A tryptophan sits on a helix of this target, a DNA-binding MarR family transcriptional regulator from Roseobacteraceae, with its broad ring flanked by arginines and a glutamate. An 82-residue, three-helix minibinder was modelled against this surface and then changed step by step. All structures and outcomes described here are model predictions rather than experimental results.

Target sequence: MKQGIDDKRRMASVVLLERFVRDIYPIKHSKAIQPLQWSILRYLSEMPADRCEVRWIAEFLGLTRAPVTRAIATLEARNLVRQEINSQDARTKKVVLTEQGLHILASDPIILAAERIRQLSEPDQEQFMKSIRTLALKFGSDESEQY

Starting binder: GLTDREKERILLRLRRYAADIYYFVLLKPPGDPEDDEELRALLRRASRAVSEARRAAGGDRALRRFISSIEALMEFFAAEAQ

Computed backbone of the complex, before any changes:
């Protein structure tokens, strides 16, 4: 019985995490920037330009390249990013924030969500960040025996 | 030699290590010995993955250059933990 109750609590916690993530991006209008588009904009603002090819973006986000390529095309049509020829390798393009893309990041909904973490005590914030690190990072790097 | 698909899988694996190092360093508080040991373990596994990738690449100079570029990125991210 105690085992079943603890399993129910763990599942409930994951359901609440799912809700927390979904609620970061409230729909305000049909032209709202979508969650994946926000993730791409954040990545571009945080990474050196020479690490901003589609392959790098997709890997950091844990996605295949196709949805990332489509999202970049949408962002480019909205003048939030542009693609440039890589001066070090003309066969590749890098994705760059425009001035409008940089400006819109001040309105990123994740800022308010991160502010909610500040409401925890400092020890609880540290434990939350350690826990999410443990849960979210794949450790797929330990492939010695997956079986 | 390696097929294009095999080369892509090698590089994808290394980029996954690079991403994991980045977020681990970003979320790790300073000065916790257990967290420092976890980072060292991750870095050792990443180093082994780079060595395996180099062996698989053999004499393919273009692939080896890409592997070295990702290794440099891993080192850049890891240095922020210092």
């Amino acid at each position: 019985m105690k085992q079943g109750i603890d399993d129910k609590r763990r599942m409930a916690s994951v359901v609440l995490l799912e809700r927390f993530v979904r609620d970061i991006y409230p729909i305000k209008h049909s032209k709202a920037i979508q969650p994946l588009q926000w993730s791409i904009l954040r990545y571009l603002s945080e990474m050196p330009a020479d690490r901003c090819e589609v392959r790098w973006i997709a890997e950091f986000l844990g996605l295949t390249r196709a949805p990332v390529t489509r999202a970049i095309a949408t962002l480019e049509a909205r003048n939030l990013v542009r693609q440039e020829i890589n001066s070090q390798d003309a066969r590749t393009k890098k994705v760059v924030l425009t001035e409008q893309g940089l400006h819109i990041l001040a309105s990123d909904p994740i800022i308010l969500a991160a502010e909610r973490i500040r409401q925890l005590s400092e020890p609880d914030q540290e434990q939350f960040m350690k826990s999410i690190r443990t849960l979210a990072l794949k450790f797929g790097s330990d492939e010695s025996e997956q079986y | 030699g390696l097929t294009d698909r095999e080369k892509e899988r090698i590089l994808l694996r290394l980029r996954r290590y690079a991403a994991d190092i980045y977020y681990f360093v970003l979320l790790k508080p300073p000065g916790d010995p257990e967290d420092d040991e976890e980072l060292r373990a991750l870095l050792r596994r990443a180093s082994r993955a780079v060595s395996e990738a180099r062996r698989a690449a053999g004499g393919d100079r273009a692939l080896r250059r890409f592997i070295s570029s990702i290794e440099a990125l891993m080192e850049f991210f890891a240095a922020e933990a210092q």

Binder helices 1 and 3 met around that tryptophan, the target's W56, and nearby F60. Helices 1 and 2 also reached a second patch, around target R133, L137 and F139. Each design was made by changing the best binder so far, called the template.

## Design 1: A19->I

Binder A19, on helix 1, rested against target F60. Replacing it with isoleucine was predicted to boost binding, and this design became the template. I19 touched the same ring, probably covering it more fully than alanine's methyl group could.

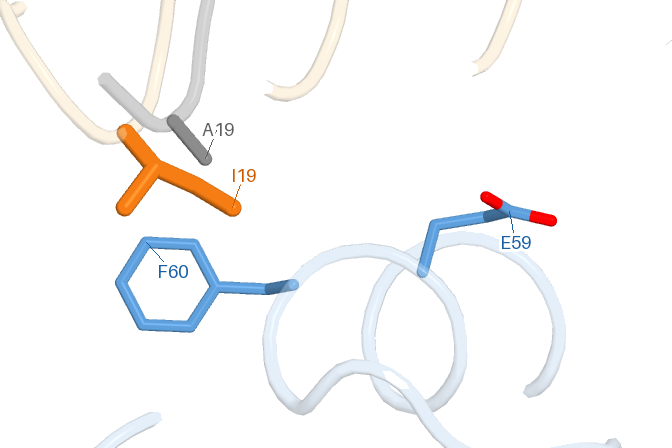
A19->I beside target E59 and F60, with the old side chain gray, the new one orange and target residues blue. Throughout, dashed lines are the polar contacts of just the one model drawn; the text follows the consensus of the predictions, so the two can differ.

## Design 2: L27->E, E38->F, R65->E, F76->L

Binder L27 lay against target M129 and R133, and binder E38 formed a salt bridge with that arginine. The binder's R65 had no steady partner, while its F76 touched target P48. With all four changed, predicted affinity was far lower, and the template stayed.

No reliable binding arrangement emerged. Disturbing the surroundings of target R133 may have hurt, but no single change can be blamed.

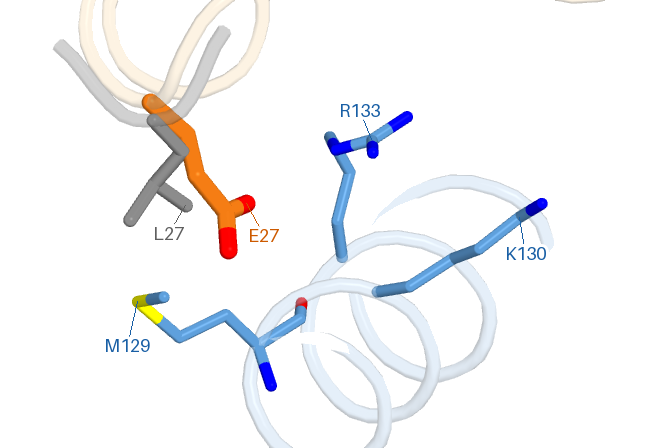
L27->E with target M129, K130 and R133.

## Design 3: D20->Y

On helix 1, binder D20 touched target L137 and F139 and hydrogen-bonded to the latter's backbone. Tyrosine here was predicted to diminish binding sharply and was not adopted. The binder could no longer be placed with confidence, leaving no new contacts to explain the drop.

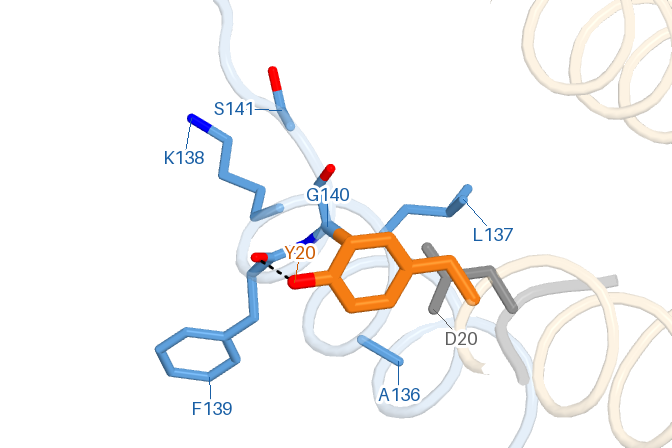
D20->Y near target L137, K138 and F139.

## Design 4: R15->F

Binder R15, on helix 1, leaned on target E59 but held its positive charge near target R55. Predicted affinity was higher with phenylalanine, which joined the template.

The new ring nestled among target Y43, R51, W56 and E59, and binder E8 gained a salt bridge to target R55. Trading charge repulsion for aromatic packing likely outweighed the contacts lost elsewhere.

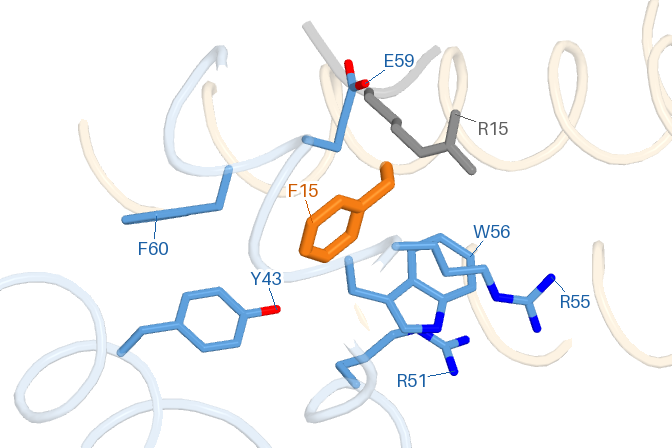
R15->F among target Y43, R51, R55, W56, E59 and F60.

## Design 5: I19->K

Binder I19, still against target F60, was changed to lysine. This was predicted to boost binding, so K19 was carried forward.

Lysine kept the contact, and binder F15 and Y22 now reached target F60 too. A lysine has a long hydrocarbon stem beneath its charge, so it may share isoleucine's advantage over alanine while letting its neighbours settle closer.

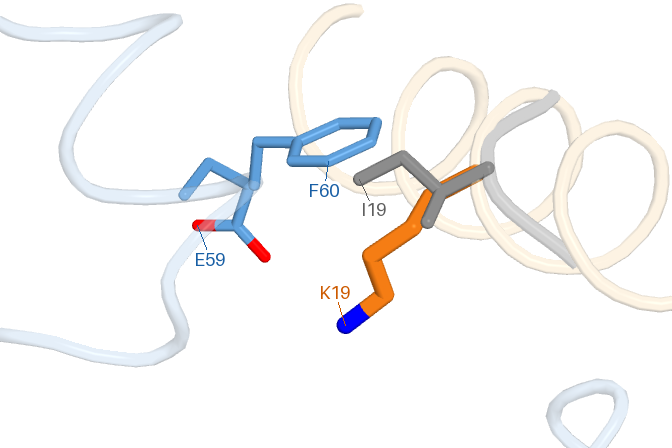
I19->K next to target E59 and F60.

## Design 6: I70->Y

From helix 3, binder I70 pressed against target W56. With tyrosine in its place, predicted affinity was much lower, and isoleucine stayed.

Y70 touched target R51 as well as W56, but binder E8 lost its packing and salt bridge with target R55. The larger ring may have nudged the binder out of its earlier fit.

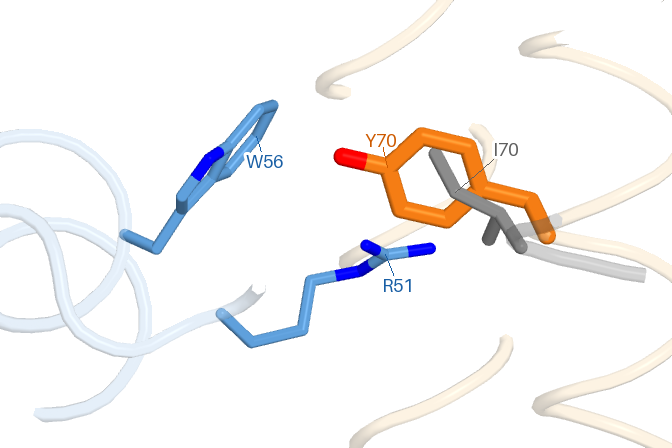
I70->Y with target R51 and W56.

## Design 7: F24->W

Binder F24, late in helix 1, contacted target R133, L137 and F139. Enlarging it to tryptophan left predicted affinity about the same, and the template kept F24. The new ring reached target R133 and L137 but not F139, so its extra surface apparently added nothing.

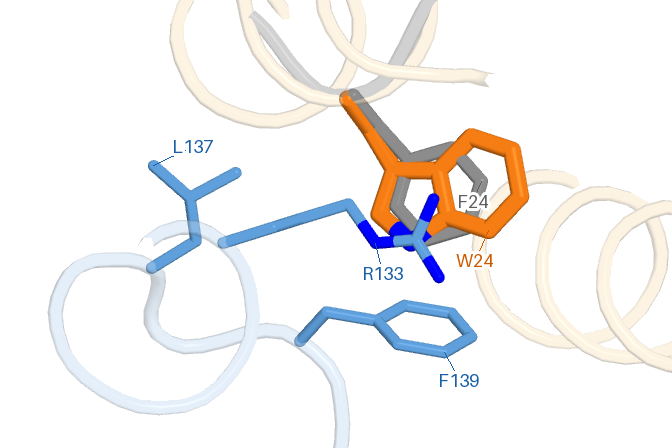
F24->W beside target R133, L137 and F139.

## Design 8: I70->V

Binder I70, the helix 3 partner of target W56, was shortened by one carbon to valine. The change was predicted to diminish binding and was dropped.

V70 still touched the tryptophan, but the binder shifted. Despite new contacts elsewhere, its E8 lost salt bridges to target R55 and R65, which may account for the decline.

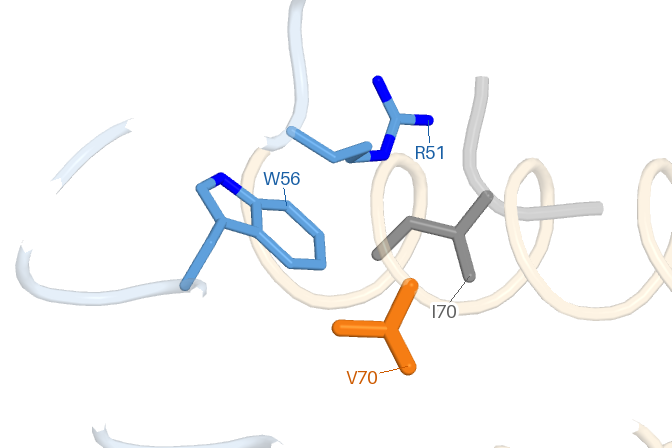
I70->V near target R51 and W56.

## Design 9: F76->K

In this template, binder F76 on helix 3 had no lasting contact with the target. Predicted affinity was higher when it became lysine, and the template took on K76. The lysine found no steady partner either. Exposed positions generally suit polar residues, but the contacts do not explain this gain.

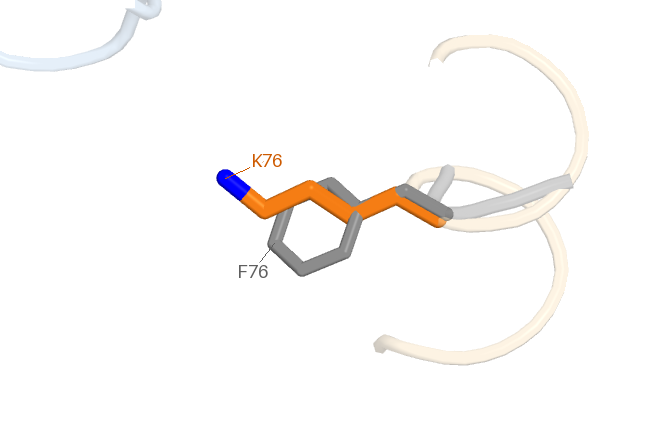
F76->K, with no target residue close enough to be drawn.

## Design 10: D20->Y, P29->I, L42->F, F66->E

Binder D20 and helix 2's L42 both touched target F139. The binder's loop residue P29 met target E126, and its F66, on helix 3, grazed target R51. Together, the four changes were predicted to boost binding, and all entered the template.

Y20 spread across target L137, K138 and F139, while F42 and I29 kept their predecessors' partners. Binder E66 formed a salt bridge with target R51, and binder Y17 also reached target F139. Aromatic packing and charge pairing plausibly helped, though the credit cannot be divided. D20->Y had fared badly alone in an earlier template, so its effect seems to depend on its surroundings.

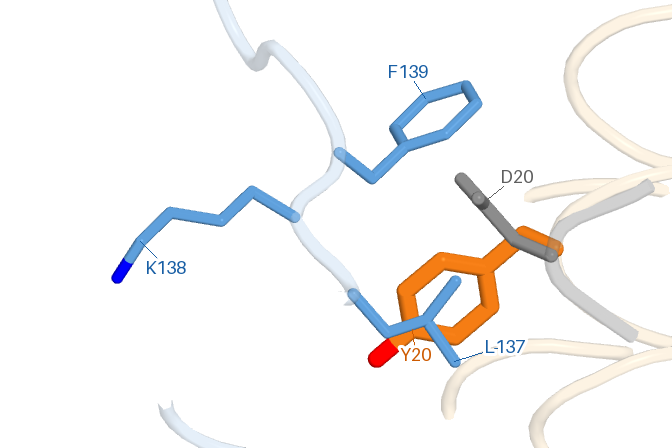
D20->Y with target L137, K138 and F139.

## Design 11: R9->M

Binder R9, early in helix 1, had no regular target partner. Methionine made no real difference to predicted affinity and was not retained. It only brushed Q146 and Y147 at the end of the target chain, probably too lightly to matter.

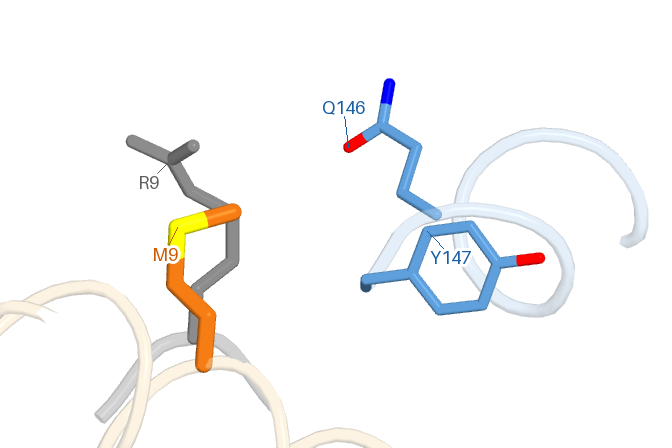
R9->M near target Q146 and Y147.

## Design 12: S69->Y

On helix 3, binder S69 hydrogen-bonded to target D50. Predicted affinity held level with tyrosine there, and the template kept serine. Y69 merely skimmed that aspartate, suggesting that the hydrogen bond had contributed little.

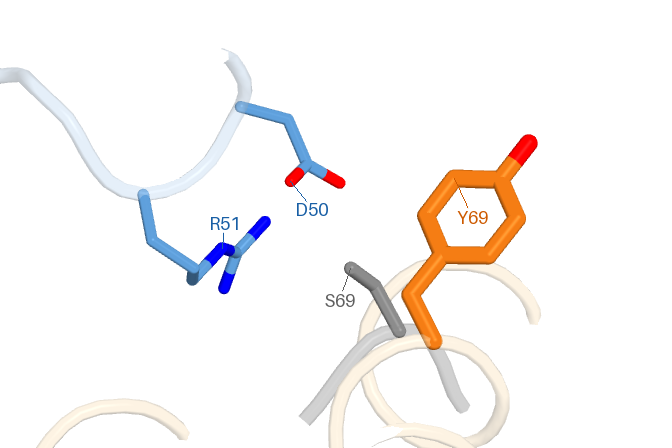
S69->Y beside target D50 and R51.

## Design 13: F15->H

Binder F15 sat among target Y43, R51, W56, E59 and F60. Changing it to histidine was predicted to diminish binding, so F15 remained.

H15 kept those neighbours and hydrogen-bonded to target Y43 and the backbone of W56. However, binder Y22 lost touch with target M47, and binder I70 with target W56. The new bonds may not have repaid the cost of pulling a smaller, more polar ring out of water.

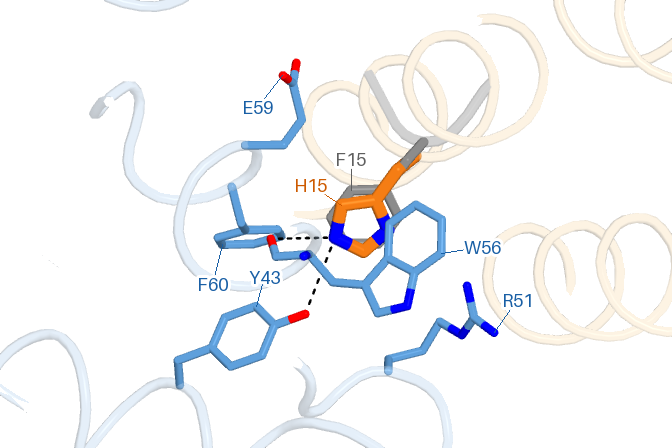
F15->H among target Y43, R51, W56, E59 and F60.

## Design 14: R45->H

Binder R45, on helix 2, lay alongside target F139. Swapping it for histidine left predicted affinity essentially unchanged, and the template stood. H45 touched target Y147 instead, perhaps exchanging one peripheral contact for another.

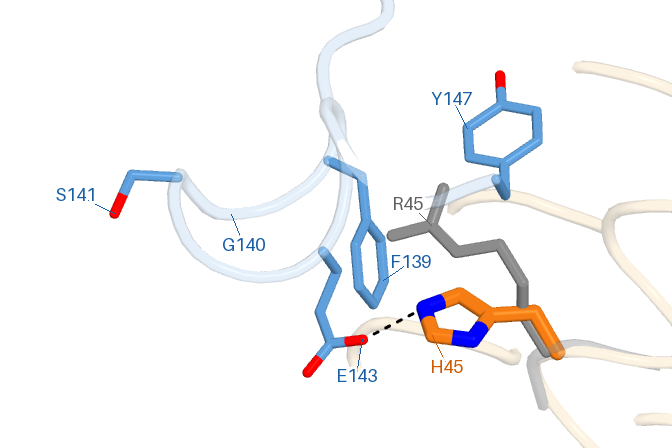
R45->H with target F139, E143 and Y147.

## Design 15: R13->A, Y23->F, E38->S, R45->S

Binder R13 grazed target E145, and binder Y23 contacted target F60 and L137. The binder's E38 paired with target R133, and its R45 touched target F139. After all four changes, predicted affinity was similar, and none was carried forward.

F23 kept the tyrosine's partners, while A13, S38 and S45 had no steady ones. The tyrosine hydroxyl and the lost salt bridge thus looked dispensable, although opposing effects could have cancelled.

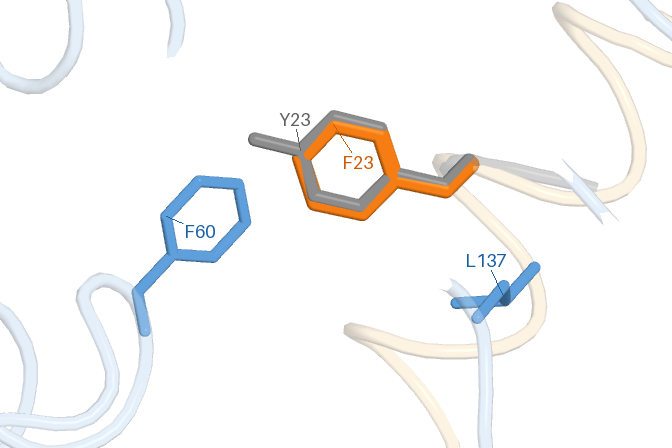
Y23->F next to target F60 and L137.

## Design 16: I70->V

Binder I70 still rested on target W56 when valine was tried in the newer template. Predicted affinity came out about even, and isoleucine was retained.

V70 made only glancing contact with target R51 and W56, while binder S69 gained a hydrogen bond to target R51. Unlike in design 8, binder E8 kept its salt bridges, which may be why the same change was tolerated.

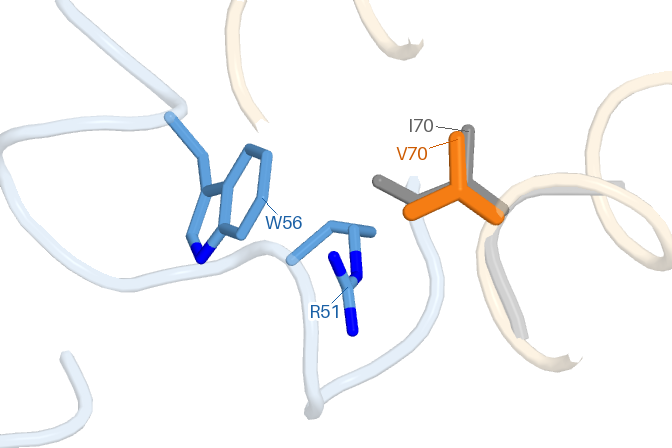
I70->V beside target R51 and W56.

## Design 17: L12->I, F15->I, K28->W, I29->N

Binder L12 touched target W56 and E59, next to the pocket holding binder F15. In the binder's loop, K28 brushed target R133 and I29 met target E126. Changing all four was predicted to diminish binding greatly, and the set was discarded.

I12 kept only target E59, I15 lost target Y43, R51 and F60, and binder I70 came away from target W56. W28 and N29 scarcely reached target R133. Thinner packing around the target's tryptophan is a likely cause, though no change was tested alone.

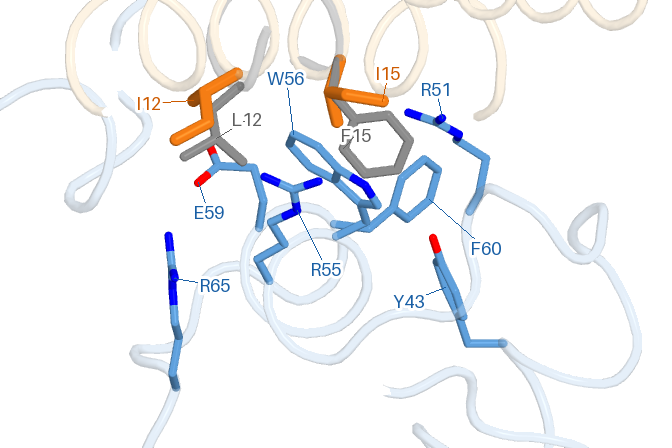
F15->I and L12->I among target Y43, R51, W56, E59 and F60.

## Design 18: R16->L, I29->W, R45->F, I70->K

Binder R16 formed a salt bridge with target E59, while binder I29, R45 and I70 touched target E126, F139 and W56, respectively. Predicted affinity was far lower with the four replacements, so the template was kept.

L16 met target Y147 instead, W29 covered target Q125, E126 and M129, and F45 had no stable partner. K70 stayed on target W56 but brought positive charge near target R51, and binder E8 lost its bridge to target R55. Poorer charge matching may explain the combined result.

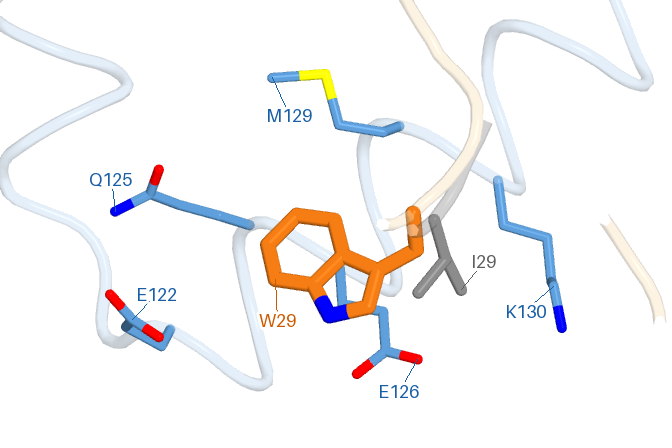
I29->W near target Q125, E126 and M129.

## Design 19: R13->M, F24->Y, I29->V, E34->T

Binder R13 and E34 lightly touched target E145 and K130, respectively. Binder F24 lay on target R133 and L137, and binder I29 on target E126. The four changes hardly moved predicted affinity and were not adopted.

Y24 and V29 preserved the packing, while M13 and T34 had no steady contacts. The interactions given up were presumably minor.

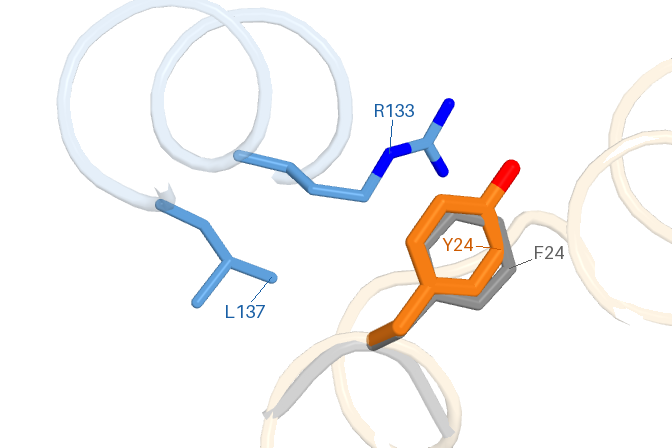
F24->Y with target R133 and L137.

## What the predictions favored

The best binder was design 10, whose predicted affinity was far higher than the starting binder's and whose interface was modelled with confidence. It carried R15->F, A19->K, D20->Y, P29->I, L42->F, F66->E and F76->K.

Final binder: GLTDREKERILLRLFRYAKYIYYFVLLKIPGDPEDDEELRAFLRRASRAVSEARRAAGGDRALRREISSIEALMEKFAAEAQ

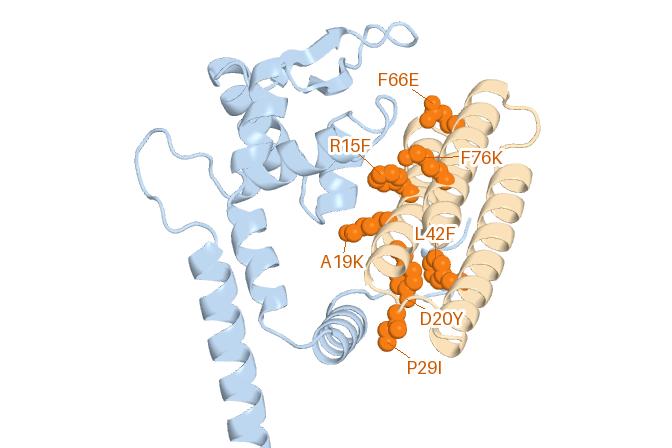
The whole final complex, with the target pale blue, the binder pale orange and side chains that differ from the start as orange spheres.

Around target W56 and F60, the predictions favored close, nonpolar packing. Binder position 15 did best with phenylalanine, supported by L11, L12, Y22 and an aromatic ring at 23. Position 19 preferred a longer side chain than alanine, with lysine ahead of isoleucine. Position 70 suited a medium-sized aliphatic residue, with valine matching isoleucine in only one template.

At the second patch, the favored binder placed aromatic residues 17, 20, 24 and 42 against the target's R133, L137 and F139, although Y20 succeeded only alongside other changes. Complementary charges bordered the packing: binder E8 with target R55 and R65, binder R16 with target E59, and binder E66 with target R51. Binder positions 9, 45 and 69 tolerated the single changes tried, and 76 preferred lysine to phenylalanine for no visible reason.

The predictions argued against charged or polar residues at binder position 15, a bulky ring at 70, and combinations that thinned the packing on target W56, separated binder E8 from its partners or put positive charge beside target R51.